Minibinder design against an Aeromonadales NUDIX hydrolase

Target sequence, the NUDIX hydrolase: MKAPKVGVIAVIWHQQRVLLVKRKHAPHAGHWGFPGGKLEWGETMSAGAARELQEETGVTARMDAPFACYDVLAEDAGQLAHHYVMVAVRGHYQSGTPVASDDADAVAWFSPEALPSPLCPDLQDIIERSQRN

Starting minibinder, 67 residues: MSEAEYFRRLREEAVRRFEASGDTDPFAYKYLRKPRGYIEKIARGEATEADRAILRRLIRNIEEEYQ

A model of the two together, with the target as the first chain:
């Protein structure tokens, strides 16, 4: 029986910029998005976001409580194949020089007023929510 | 066989199953590729016990998901 899974993203702020990674693989290869991944068994949402951040970029951040959640519904051949409840966790840079892992083409800090193109879906909305919450 | 070779074979089998399945999980490639860095550390003699614990966790997660 299929069940929704939980994913986490890390929305990390440093000097009024957010950390984004450029995806290497489908879906949305070449698009910029937040570091993130699956929430693992026994892991809190904030701990999961911090772990994915470190693994993907080498960055360590102080994490806040989650500030948003949303659904990602992925289809395969026109049929629903995966359902993720994604949880967004805000964080504040502490240390580490961002270096893209093997899974990403690039990592960099961007001002919300000068975001790169193209962006993963919903990224602009998530940034705006992070600034208000 | 060596520790690195053991884990490399486990990862490679999981990749084969994923590719054969036609799975479109947006996180699948990420998790199937994460162990590579840790396996390389073991092969180079640079892995700590913490690295090994992470690798075992990653492999267990893959086996549960893609077996």
């Amino acid at each position: 029986m299929k069940a929704p899974k939980v994913g986490v993203i890390a929305v990390i702020w440093h000097q009024q910029r957010v950390l984004l990674v450029k995806r290497k693989h489908a879906p949305h290869a070449g698009h910029w998005g937040f570091p993130g991944g699956k929430l693992e068994w026994g892991e809190t949402m904030s701990a999961g976001a911090a772990r994915e951040l470190q693994e993907e970029t080498g960055v360590t951040a102080r994490m806040d409580a989650p500030f948003a959640c949303y659904d990602v519904l992925a289809e395969d051949a026109g049929q629903l194949a995966h359902h993720y409840v994604m949880v967004a966790v805000r964080g504040h840079y502490q240390s580490g020089t961002p270096v893209a892992s093997d899974d990403a083409d690039a990592v960099a800090w961007f001002s919300p007023e000068a975001l790169p193109s193209p962006l993963c879906p919903d990224l602009q909305d998530i940034i705006e929510r992070s600034q208000r919450n | 066989m060596s520790e690195a070779e053991y884990f490399r074979r486990l990862r490679e089998e999981a990749v084969r199953r994923f590719e054969a399945s036609g799975d479109t999980d947006p996180f699948a490639y990420k998790y199937l590729r994460k162990p590579r860095g840790y396996i390389e550390k073991i092969a180079r003699g640079e892995a700590t016990e913490a690295d090994r614990a992470i690798l075992r966790r990653l492999i267990r997660n893959i086996e549960e998901e893609y077996q």

The site on the target includes the helical residues Arg51, Glu52, Glu55 and Glu56. Strands contribute Lys5, Gly36, Gly37, Lys38, Asp76, Ala81, His82, Tyr84 and Met86, and loops add His25, Pro27, Glu40, Ser101, Asp102 and Asp103.

All structures and effects on binding are computed rather than measured, and reflect how a modelled interface is rated. Each trial mutates the working design, which is the best binder so far.

1. R57F, in binder helix 3, scores below the starting design. A positive charge gives way to an aromatic ring, but neither version is placed reliably on the target, so contacts cannot explain the result.

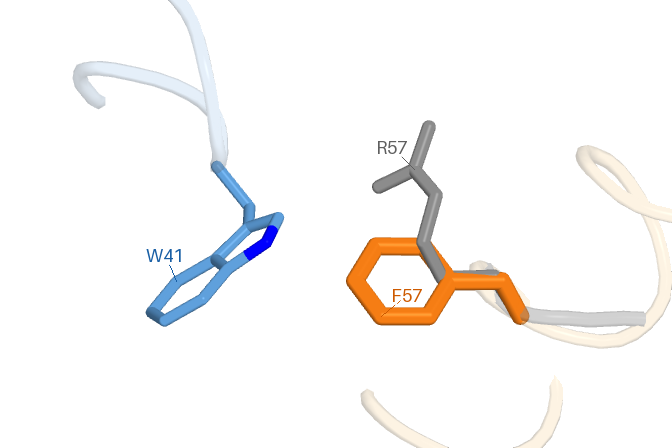
R57F near target Trp41, with the old binder laid onto the new pose, the old side chain gray, the new one orange and the target residue blue. Only one of the repeated predictions is pictured each time, with dashes for its possible hydrogen bonds; the text goes by what most predictions agree on, which may be fewer bonds.

2. D25N, F27D and R33Q together give a poorer predicted binder. They remove an acid from the binder's loop, and replace a ring with an acid and a base with an amide in helix 2. The binding mode is still uncertain, and the starting sequence remains the working design.

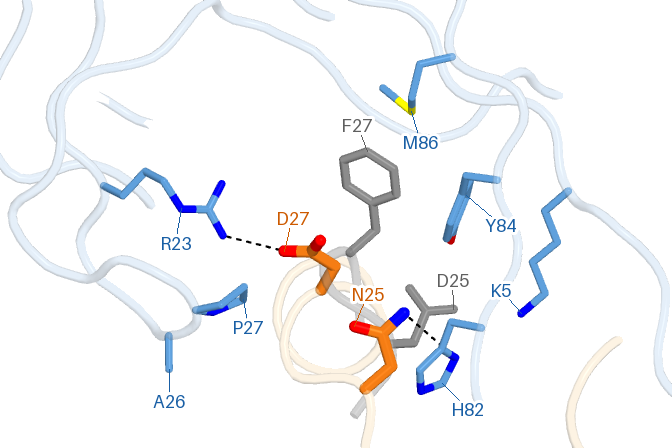
F27D and D25N, with target Lys5, Pro27, His82, Tyr84 and Met86.

3. With R33Y, K34R and G37R, all in helix 2, computed binding goes up sharply. The binder now has a well-defined position. Its Arg34 forms salt bridges with target Glu52, Glu55 and Asp103, despite the nearby positive charge of target Arg51. Binder Arg37 hydrogen-bonds to the backbone of target Glu55 and, through its own backbone, to Asp102, while binder Tyr33 rests against target His25. Arginine's broad, charged tip plausibly suits this acidic patch, though no single mutation can take the credit. All three are carried forward.

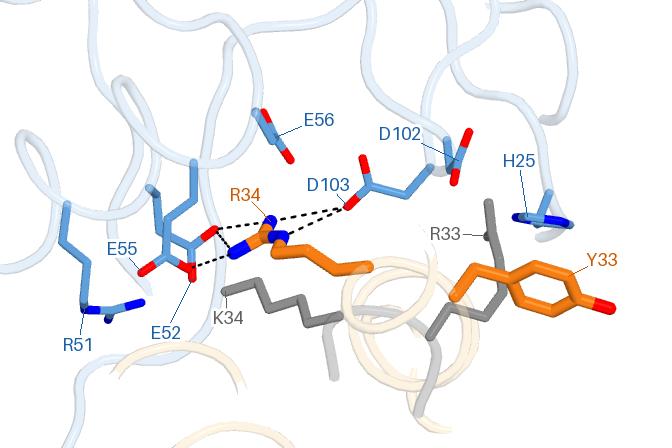
K34R and R33Y, with target His25, Arg51, Glu52, Glu55 and Asp103.

4. P35M in helix 2 and E63L in helix 3 are predicted to stabilize the complex. Neither position touches the target consistently, before or after. Elsewhere, binder Glu65 gains a salt bridge with target Lys38, and target His82 hydrogen-bonds to the backbone of binder Thr24 instead of to Asp23, while some nearby packing is lost. Replacing proline may steady helix 2, but the contacts do not establish a cause. Both mutations join the working design.

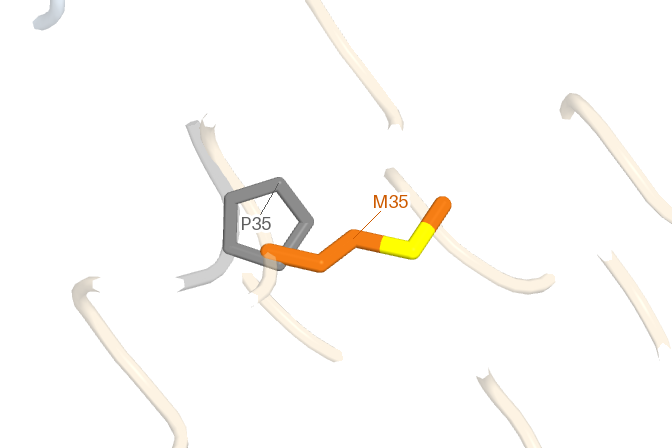
P35M, with no target residue close enough to be drawn.

5. The Y33T, R57K and E65Y variant is expected to be a much weaker binder. Binder Thr33 keeps the tyrosine's contact with target Asp102 but loses His25. In helix 3, Lys57 retains the salt bridge to target Glu40 but not to Glu55, and Tyr65 only grazes target Lys5 and Lys38, with which glutamate paired. Lost charge pairing probably contributes, and the working design is unchanged.

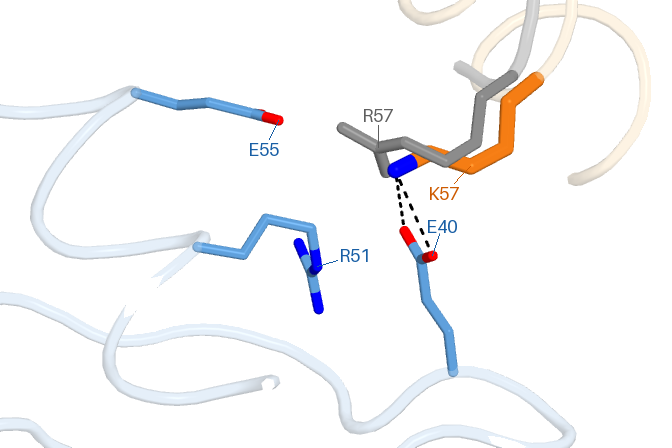
R57K, with target Glu40, Arg51 and Glu55.

6. V15L, K30Y and E65Y score far below the working design. Binder Lys30, in helix 2, pairs with target Glu52 and Glu56 and hydrogen-bonds to the Gly36 backbone, whereas tyrosine makes only glancing contacts. Binder position 65 again loses its salt bridges, and position 15 in helix 1 stays off the interface. New hydrogen bonds to target Glu40 and Lys38 apparently cannot make up for the missing charges.

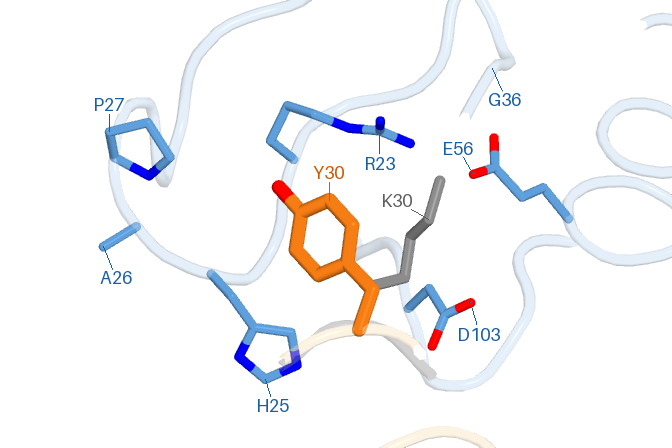
K30Y, with target Arg23, His25, Gly36, Glu56 and Asp103.

7. Computed binding goes down with D25Y and F27A. In the binder's loop, Asp25 forms a salt bridge with target Lys5 and a hydrogen bond with Tyr84. Tyrosine gives these up and lies against target Pro27, Ala74 and His82. Binder Phe27 covers target Gly37, Lys38, Tyr84 and Met86, while the much smaller alanine scarcely reaches Tyr84. Either loss could account for the decline.

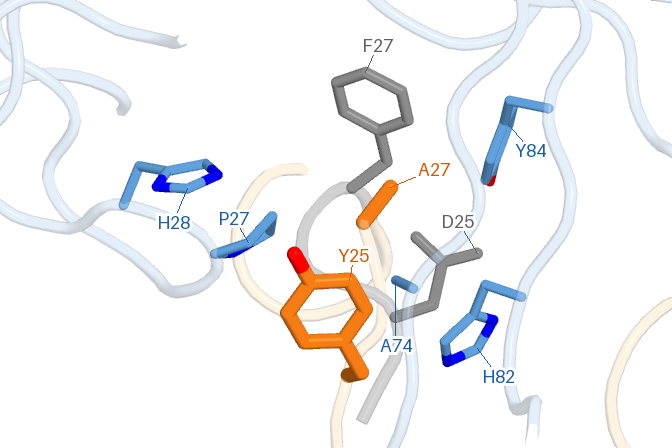
D25Y and F27A, with the old binder laid onto the new pose beside target Pro27, Ala74, His82 and Tyr84.

8. K30H alone makes a poorer predicted binder. Histidine touches target Glu56, but the lysine's salt bridges to Glu52 and Glu56 and its hydrogen bond to the Gly36 backbone are gone. Like the tyrosine in trial 6, a mostly neutral ring seems a poor substitute for a flexible, positively charged side chain.

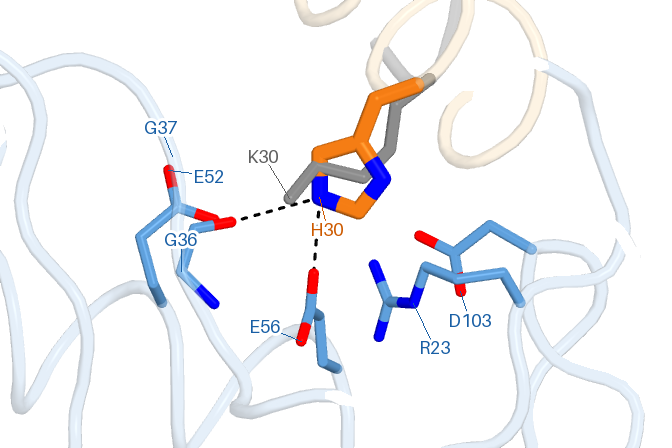
K30H, with target Gly36, Glu52, Glu56 and Asp103.

9. R34N is predicted to destabilize the complex severely. In the working design, Arg34 forms salt bridges with target Glu52, Glu55, Glu56 and Asp103. The short, neutral asparagine merely brushes target Asp102 and Asp103. As the only mutation here, it shows how much the prediction depends on this arginine, probably for both reach and charge.

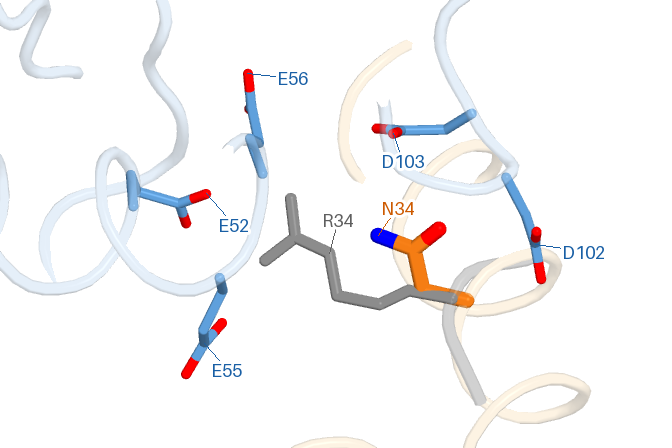
R34N, with target Glu52, Glu55, Glu56, Asp102 and Asp103.

10. P26V with F27Q, early in helix 2, scores below the working design. Binder Val26 contacts target Pro27 just as proline does. Binder Gln27 stays against target Gly37, Lys38 and Tyr84 and adds a hydrogen bond to the Lys38 backbone, but loses Met86. Together with trial 7, this suggests that the surface prefers a large nonpolar ring, although losing proline's rigidity may also matter.

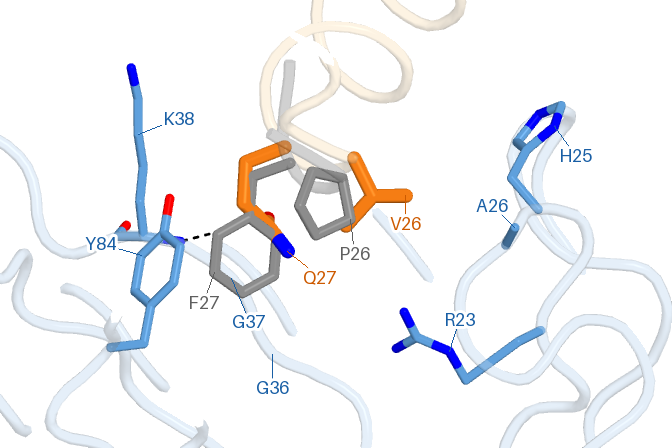
F27Q and P26V, with target Gly36, Gly37, Lys38 and Tyr84.

11. D23H, K30T and Y31R yield a much poorer predicted binder. Binder Thr30 keeps only the contact with target Asp103. Binder Tyr31 hydrogen-bonds to target Glu52 and the Lys38 backbone; arginine trades these bonds for a salt bridge with Glu40 and brings its positive charge close to that of Lys38. Binder position 23 has little contact to lose, so the helix 2 mutations are the likelier causes.

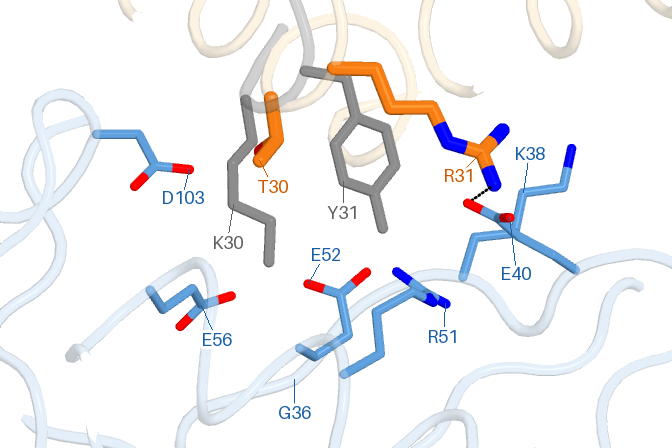
Y31R and K30T, with target Lys38, Glu40, Glu52, Glu56 and Asp103.

12. With R34S and E65W, computed binding goes down steeply. Binder Ser34 offers a hydrogen bond to target Asp102 in place of the arginine's salt bridges. Binder Trp65 leans on target Lys38 but cannot pair with its charge or that of Lys5. Trial 9 suggests that losing Arg34 could explain much of the drop.

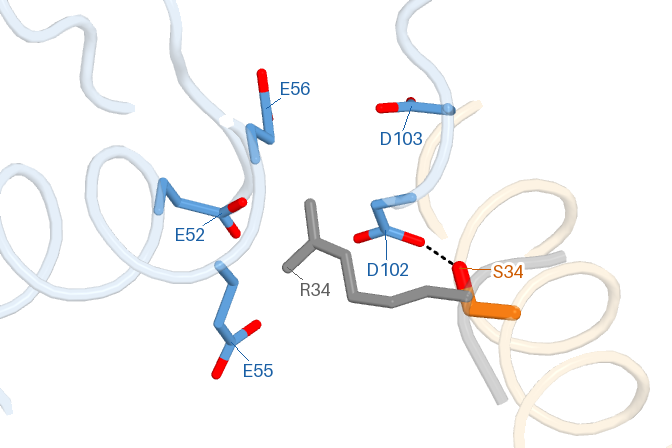
R34S, with target Glu52, Glu55, Glu56, Asp102 and Asp103.

13. The combination of Y31E and Y33R is expected to be a far weaker binder. Binder Glu31 loses the tyrosine's packing and hydrogen bonds with target Lys38 and Glu52, and puts a negative charge near Glu40. Binder Arg33 stays against target His25 and gains a salt bridge with Asp103. This trial alone cannot separate the two effects.

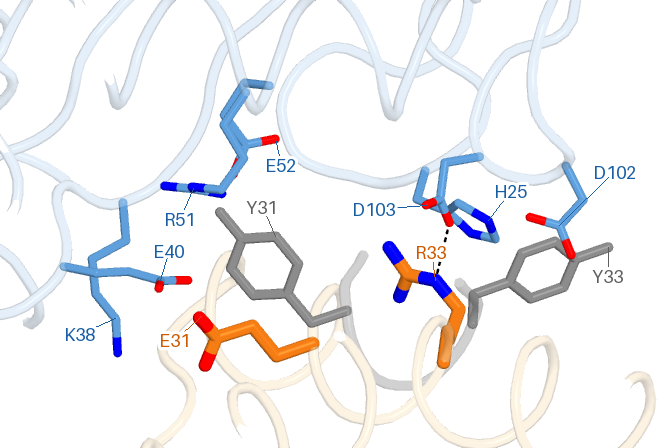
Y33R and Y31E, with target His25, Lys38, Glu40, Glu52 and Asp103.

14. T24P and R34Y are predicted to destabilize the complex greatly. Binder Pro24 touches target Ala81 but lacks the threonine's hydrogen bonds to His82. Binder Tyr34 lies against target Glu56 and Ser101 with no salt bridges. Bulk apparently does not replace charge at position 34, though the loop mutation may share the blame.

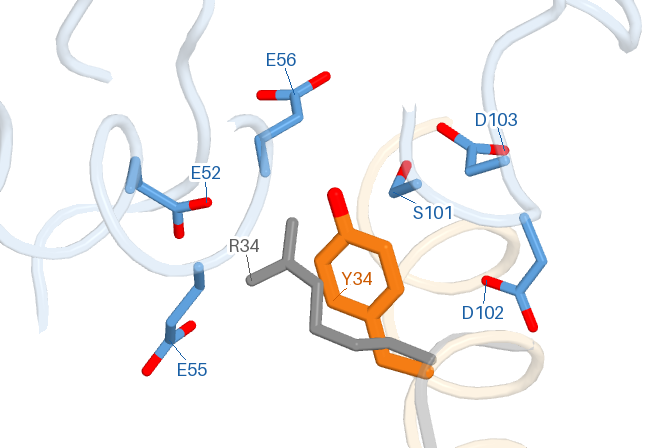
R34Y, with target Glu52, Glu55, Glu56, Ser101 and Asp103.

15. Y31H plus Y33N scores far below the working design. Binder His31 keeps a hydrogen bond to target Glu52 but loses Lys38, and binder Asn33 hydrogen-bonds to target His25 without the tyrosine's packing. Binder Lys30 also loses its salt bridge with target Glu52. The smaller side chains seem to preserve some polar contacts at the expense of a close fit.

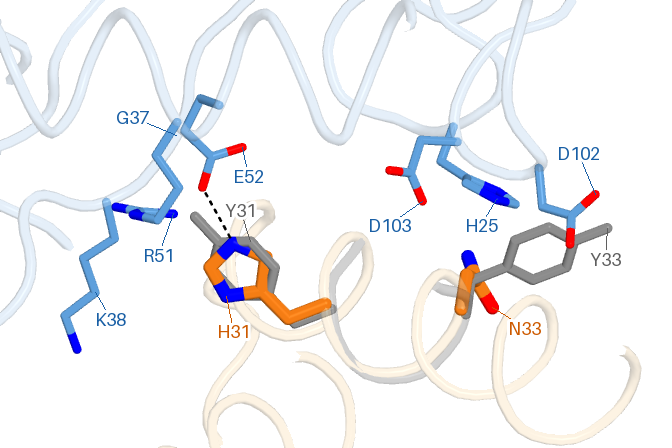
Y31H and Y33N, with target His25, Lys38, Glu52 and Asp102.

16. Y33R on its own gives a better predicted binder. The arginine gives up the tyrosine's contact with target Asp102, but stays against His25, hydrogen-bonds to it and forms a salt bridge with Asp103. Extra positive charge beside this acidic loop is a likely reason for the gain, and the mutation is kept. The result also points to Y31E as the damaging mutation in trial 13.

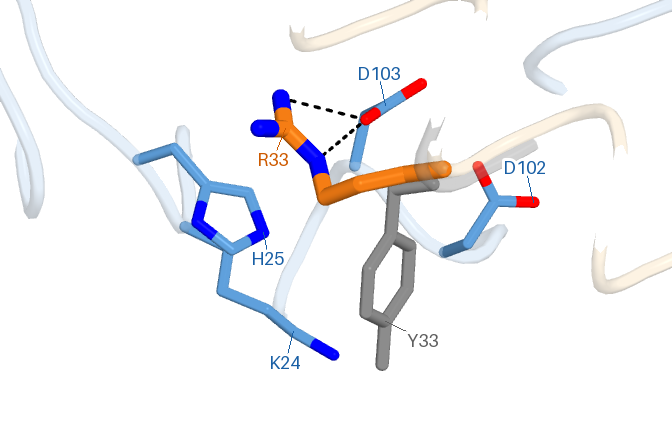
Y33R, with target Lys24, His25, Asp102 and Asp103.

The best design overall carries K34R, P35M, G37R and E63L, with position 33 back at its original arginine. It is a far better predicted binder than the start, and its interface is modelled with confidence.

Final sequence: MSEAEYFRRLREEAVRRFEASGDTDPFAYKYLRRMRRYIEKIARGEATEADRAILRRLIRNILEEYQ

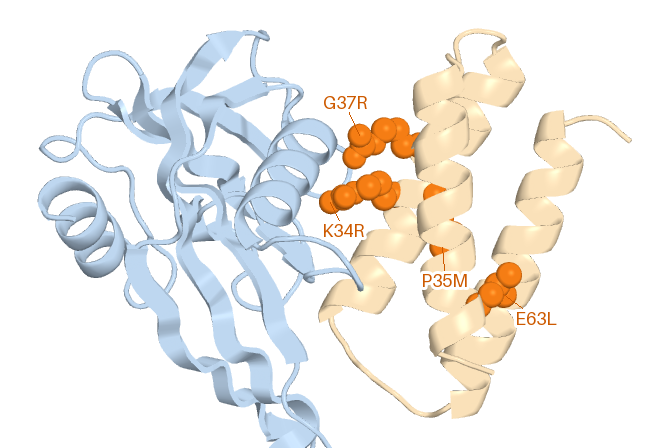
The final complex, with the target pale blue, the binder pale orange and the side chains that differ from the start as orange spheres.

Against this target, the predictions favor long, positively charged side chains on binder helix 2, facing target Glu52, Glu55, Glu56, Asp102 and Asp103. Single mutations support binder Arg34 most strongly, and also Lys30 and Arg33. Binder Arg37 pairs with target Asp102 in the final model but is never tested alone.

Beside these charges, the predictions favor aromatic rings: binder Phe27 over target Gly37, Lys38, Tyr84 and Met86, and binder Tyr31 against target Lys38 and Glu52. They also favor acids at binder positions 25 and 65, opposite the target's Lys5 and Lys38 patch, and binder Arg57 reaching target Glu40 and Glu55. These preferences rest on combined mutations and are less certain.

The changes to avoid, by these predictions, are short or neutral side chains at binder positions 30 and 34, an acid at 31, and aromatic rings in place of residues that form salt bridges.